Side-chain substitutions in a minibinder for an anti-sigma factor antagonist

The target was an anti-sigma factor antagonist from Streptosporangiaceae: MVTWTIHTPGSTQWTVLSLRGELDLYAVDELRRPVLTAIAAHGPWLAVDLTAVNFIDTTGLGMLVRLLNKLREKNGDLALIGPRGQVKRILQWTNLNRLFPVFDSAAAIPEPARN

The starting binder had 64 residues: SDEDTEEIIEEMKEKVKGASPETREIFYKALELYKEFKRQNPGLSEAALEFLKDVYPAIKRREQ

Modelled complex:
């Protein structure tokens, strides 16, 4: 089970998707529409806060990679915040963490370059 | 089908032969995840394949 919130801070172009629980096939299905709606409404810069995520499987990883590809096609990006525990271990073991900008907190995410 | 899936995977393997060692490692680790997930979840084998299909363009883009 996953719960989630979406926050659109006025001080940055990053939309923050905060997740809690397990990022598996059911979570991916539940998140599809809210995430697409947020991107359409607020632009292609998405930060996924994984701080409260305690488990991810191949389908959850697939969602992150697919979103990365889609956002980069729109000249945006997908950043990850605070992977820990099993999530950090699987990202590091696969080196998938090297595909994404990874930060310890939302405050650490740089504004996209003006140039 | 399983035969089509194996052909797709073999084609991806050929494409990564010329990639950096880091890119090859990411791909082959992703392939290990695909195989383990497919073994544990046979009804979701297509979702596992889609994961692999998404990983390849992401790692190629990183190499630029």
């Amino acid at each position: 089970m996953v719960t989630w919130t979406i926050h659109t801070p006025g001080s940055t172009q990053w939309t923050v998707l905060s997740l809690r629980g397990e990022l598996d096939l059911y979570a991916v299905d539940e998140l599809r529409r809210p995430v697409l709606t947020a991107i359409a409404a607020h632009g292609p810069w998405l930060a996924v806060d994984l701080t409260a995520v305690n488990f991810i499987d191949t389908t959850g990883l697939g969602m992150l990679v697919r979103l990365l590809n889609k956002l980069r096609e729109k000249n945006g990006d997908l950043a990850l915040i605070g992977p820990r525990g099993q999530v950090k271990r699987i990202l590091q073991w696969t080196n998938l963490n090297r595909l994404f900008p990874v930060f310890d907190s939302a405050a650490a995410i740089p504004e996209p370059a003006r140039n | 089908s399983d035969e089509d899936t194996e052909e797709i995977i073999e084609e991806m393997k050929e494409k990564v032969k010329g990639a950096s060692p880091e890119t090859r490692e990411i791909f082959y680790k992703a392939l290990e995840l695909y195989k383990e997930f497919k073994r544990q979840n046979p009804g979701l084998s297509e979702a596992a394949l889609e994961f692999l299909k998404d990983v390849y363009p992401a790692i190629k883009r990183r190499e630029q």

The site was mostly helical. The target offered hydrophobic side chains, including L61, V65, I90, W93 and L96, alongside polar residues and the charged R66 and R98. The binder's second helix ran from target R98 past W93 to T58, and its third lay against G62, V65 and N69.

All structures and changes in binding here were computed, and none was checked by experiment. Each trial altered the best design so far, called the template, and was compared with it.

Trial 1 changed the binder's Y to G at position 28 and F to S at position 37, for a large predicted loss. In the second helix, F37 had rested on target D57, T58 and T59, whereas serine only grazed T58. Position 28 had no stable target contact either way, though glycine may have loosened the helix.

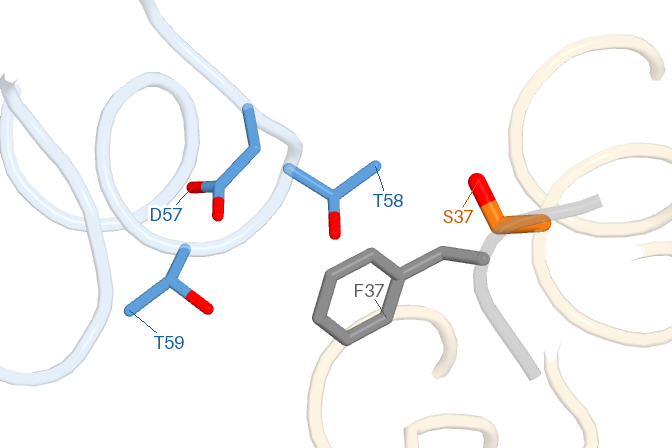
F to S at position 37 beside target D57, T58 and T59, with the old side chain gray, the new one orange and target residues blue. Dashes in these pictures mark polar contacts in a single prediction; the description keeps to bonds found in a majority of the models.

Trial 2 combined E to D at position 32, D to Y at position 54 and R to F at position 61. Predicted affinity decreased sharply. The shorter D32 hardly reached target W93. In the third helix, Y54 lost the salt bridge to target R66, and F61 the hydrogen bond to N69. Aromatic rings may have suited this polar patch poorly.

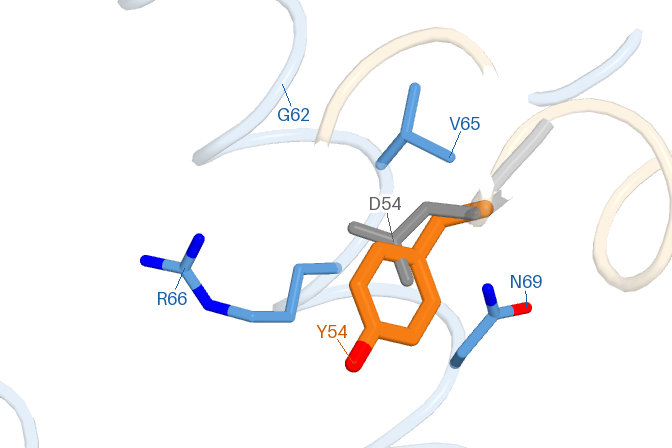
D to Y at position 54, with target V65, R66 and N69.

In trial 3, L to F at position 33, L to W at position 44 and I to F at position 59 were predicted to weaken binding greatly. Binder L33 had nestled against target I90, W93 and T94, loop residue L44 against L25, and I59 against L99. The variant could not be placed reliably, so crowding by the larger rings remained a guess.

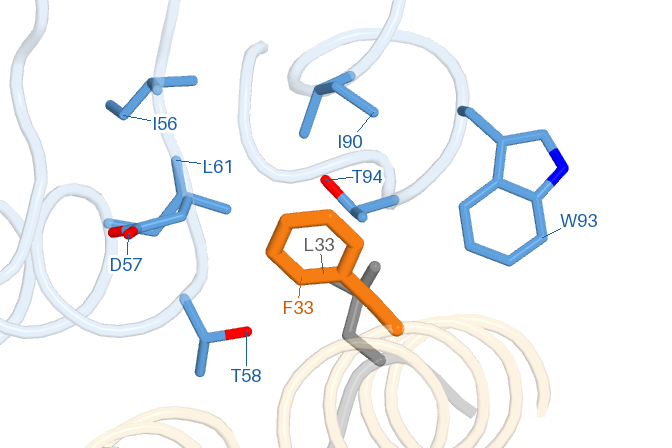
L to F at position 33, with target I90, W93 and T94.

Trial 4 made F to Y at position 37, E to V at position 50 and R to V at position 62, and the predicted loss was large. Binder F37 had covered target D57 through T59, E50 had brushed R66, and R62 had touched R98 and L99. No dependable bound structure emerged to explain the result.

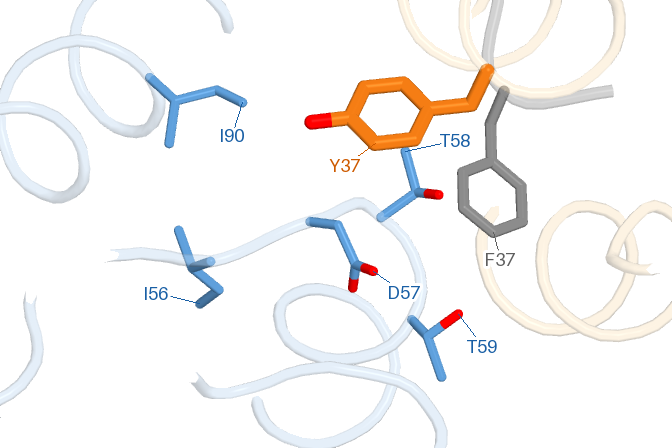
F to Y at position 37, near target D57, T58 and T59.

Trial 5 brought F to K at position 51, D to L at position 54 and R to F at position 61. Predicted affinity fell steeply. Binder F51 had sat against target T58, L61, G62 and L96, while D54 and R61 had bonded to R66 and N69. The new arrangement was uncertain, but lysine's charge would plausibly be costly in the ring's largely nonpolar site.

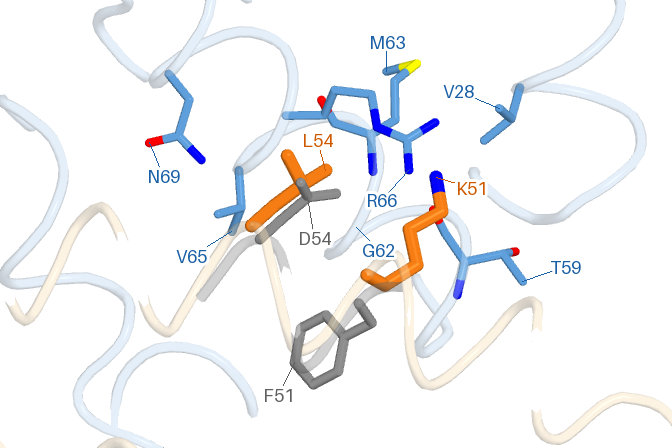
F to K at position 51 and D to L at position 54, overlaid on the template's pose near target G62, V65 and R66.

Trial 6 paired E to K at position 22 with D to T at position 54, giving a large predicted loss. The binder's two acids had formed salt bridges with target R98 and R66. The variant had no trustworthy placement, although repulsion between its lysine and target R98 was one possible cause.

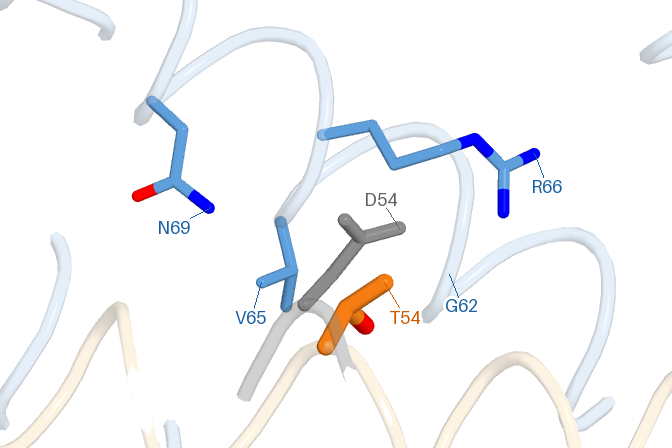
D to T at position 54, beside target V65, R66 and N69.

Trial 7, R to A at position 62, left predicted affinity about the same, and the template was retained. Near the binder's end, this arginine had leaned on target R98 and L99 and hydrogen-bonded to the R98 backbone. Alanine kept none of that, suggesting those contacts added little.

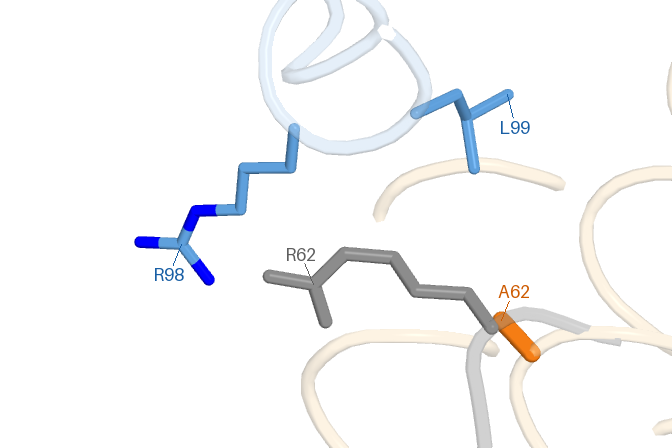
R to A at position 62, with target R98 and L99.

Trial 8 made F to S at position 37 alone, which was predicted to weaken binding greatly. Serine kept target T58 but lost D57 and T59, and binder L33, L44 and R62 slipped off target W93, L25 and L99, respectively. The ring apparently helped seat the wider interface, and its removal could have sufficed for the loss in trial 1.

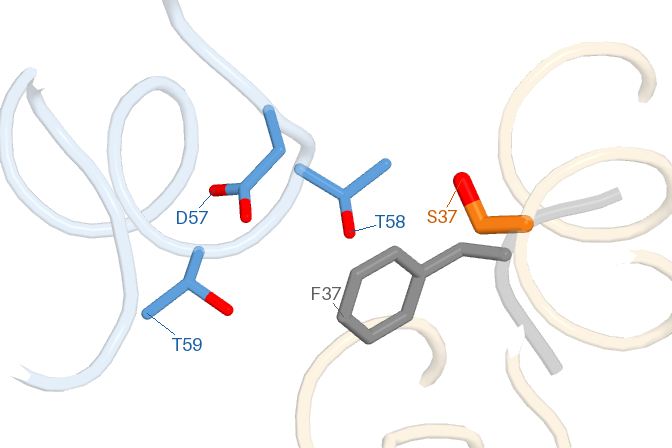
F to S at position 37, facing target D57, T58 and T59.

Trial 9 paired E to L at position 22 with D to A at position 54, giving a predicted gain, and both substitutions entered the template. Leucine still lay against target R98 and also reached N95. Alanine kept the contacts with target V65 and R66 and the backbone hydrogen bond to N69. Both salt bridges vanished, but exposed ion pairs often contribute little, and leucine's packing or alanine's preference for helices may have outweighed them.

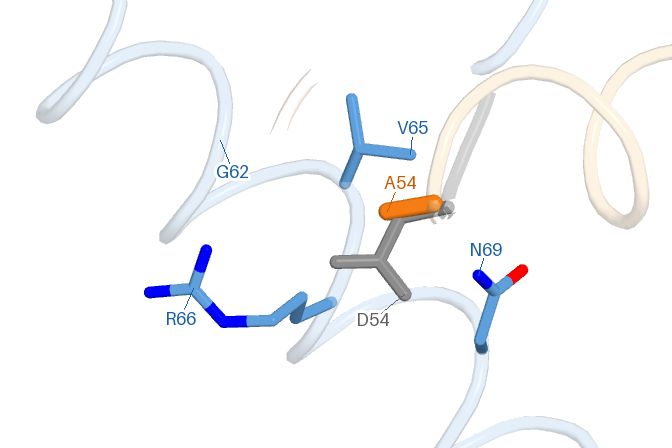
D to A at position 54, with target V65, R66 and N69.

In trial 10, Y to G at position 28 and A to Y at position 48 decreased predicted affinity sharply. The new tyrosine reached from the third helix to target T59, while binder F37 traded T59 for F55 and I90, and L22 lost target N95. Tyrosine may have displaced F37, or glycine, still without a lasting target contact, may have destabilized the fold.

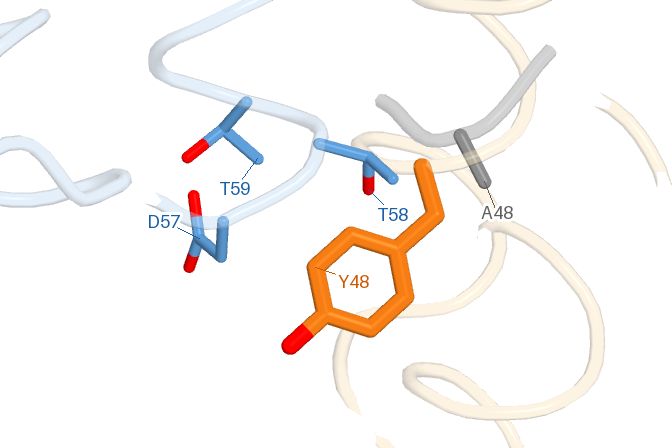
A to Y at position 48, near target D57, T58 and T59.

Trial 11 combined E to G at position 25, A to Q at position 48 and R to A at position 61. A large predicted loss followed. Hydrogen bonds from binder E25 to target N95 and from R61 to N69 disappeared, while Q48 only skimmed T58. Binder F37, A54 and V55 also lost some packing, so no single cause stood out.

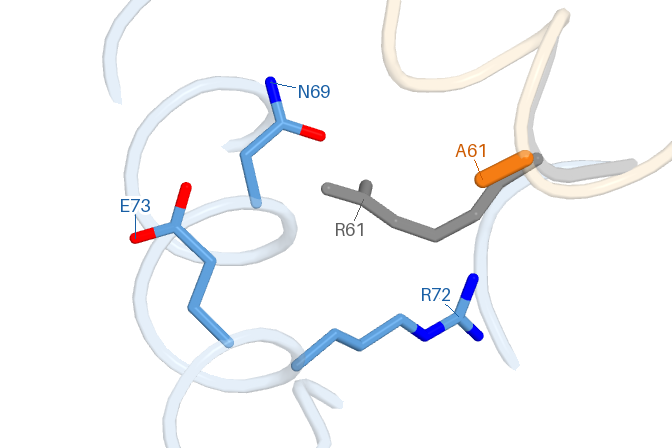
R to A at position 61, beside target N69, R72 and E73.

Trial 12 made L to Y at position 22, F to G at position 37 and I to H at position 59, and predicted affinity dropped steeply. Binder L22 had met target N95 and R98, and I59 had met L99. The new contacts could not be established, but removing the ring at 37 was a likely contributor, given trial 8.

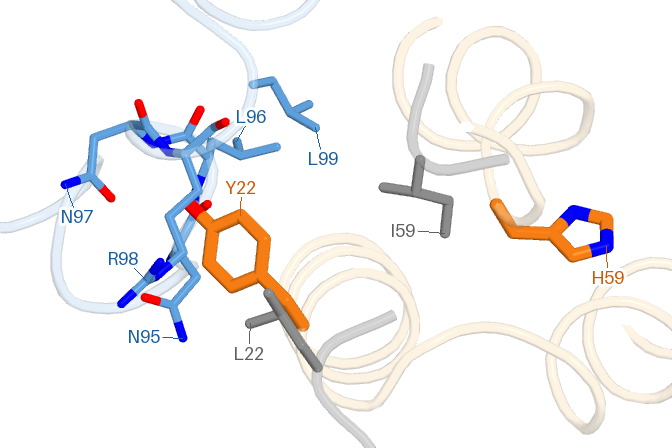
L to Y at position 22 and I to H at position 59, overlaid on the template's pose near target N95, R98 and L99.

In trial 13, L to F at position 22 and F to L at position 51 were predicted to weaken binding substantially. F22 held target R98 but lost N95. L51 retained target T58, L61 and G62 but fell short of L96, and binder V55 left V65 and L96. Despite new contacts elsewhere, leucine may have underfilled the hydrophobic center.

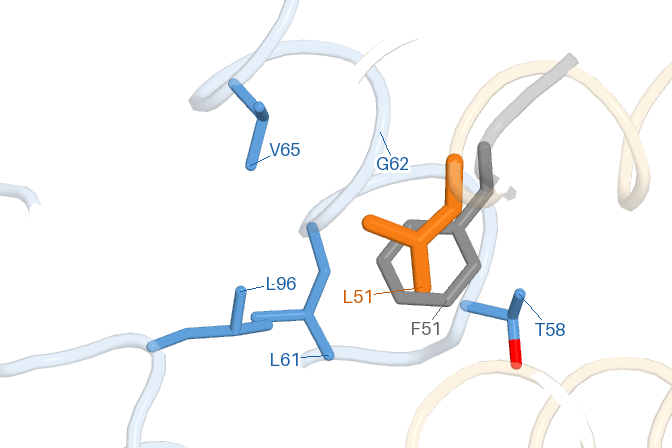
F to L at position 51, among target T58, L61, G62 and L96.

Trial 14 brought E to I at position 32, L to F at position 49 and E to S at position 50. Predicted affinity increased, and all three joined the template. Isoleucine lay on target W93 as glutamate had, perhaps as a better nonpolar partner for the ring. Serine hydrogen-bonded to target R66, which E50 had scarcely reached. Position 49 had no persistent target contact before or after, and the individual contributions were unresolved.

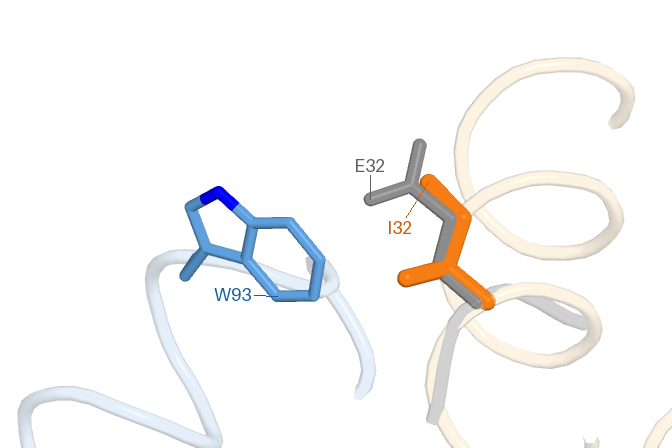
E to I at position 32, next to target W93.

Trial 15, I to Q at position 26, produced a large predicted loss. This second-helix isoleucine had pressed against target N95, and with glutamine no convincing complex was found. A polar, flexible side chain may have disturbed packing at the interface or within the binder.

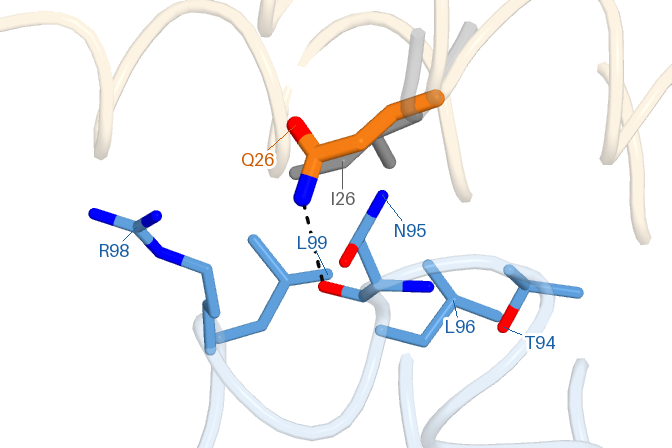
I to Q at position 26, with target T94, N95 and L96.

Trial 16, P to K at position 57, was predicted to strengthen binding and was kept. Proline had only brushed target N69, whereas lysine lay along it and formed a salt bridge with E73. Those contacts probably helped, and removing proline may also have steadied the third helix.

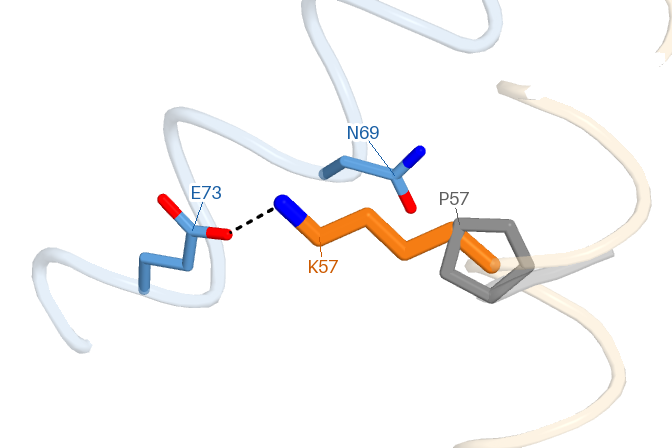
P to K at position 57, beside target N69 and E73.

The best design carried the substitutions from trials 9, 14 and 16, with a large predicted gain over the start and a confidently modelled interface: SDEDTEEIIEEMKEKVKGASPLTREIFYKALILYKEFKRQNPGLSEAAFSFLKAVYKAIKRREQ

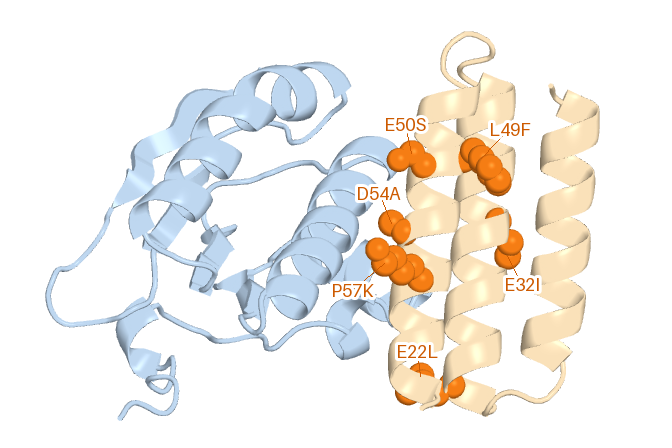
The whole final complex, with the target pale blue, the binder pale orange and side chains that differ from the start as orange spheres.

For this target, the predictions favored a hydrophobic center on the binder: phenylalanine at 37 against target D57 through T59, phenylalanine at 51 against L61, G62 and L96, and aliphatic residues at 26, 33 and 55 against N95, W93 and V65. Single substitutions supported this most directly at 37 and 26.

Around that center, they favored lysine at 57 opposite target E73, which binder R61 also paired with in the final model, while E25 kept its hydrogen bond to target N95. Leucine at 22, isoleucine at 32, serine at 50 and a small alanine at 54 were favored only in combinations, and the arginine at 62 appeared dispensable. The predictions argued against shrinking 37 or making 26 polar and, less directly, against glycine in the second helix, positive charge facing target R98, a smaller or charged residue at 51, and added bulk at 33, 48 or 54.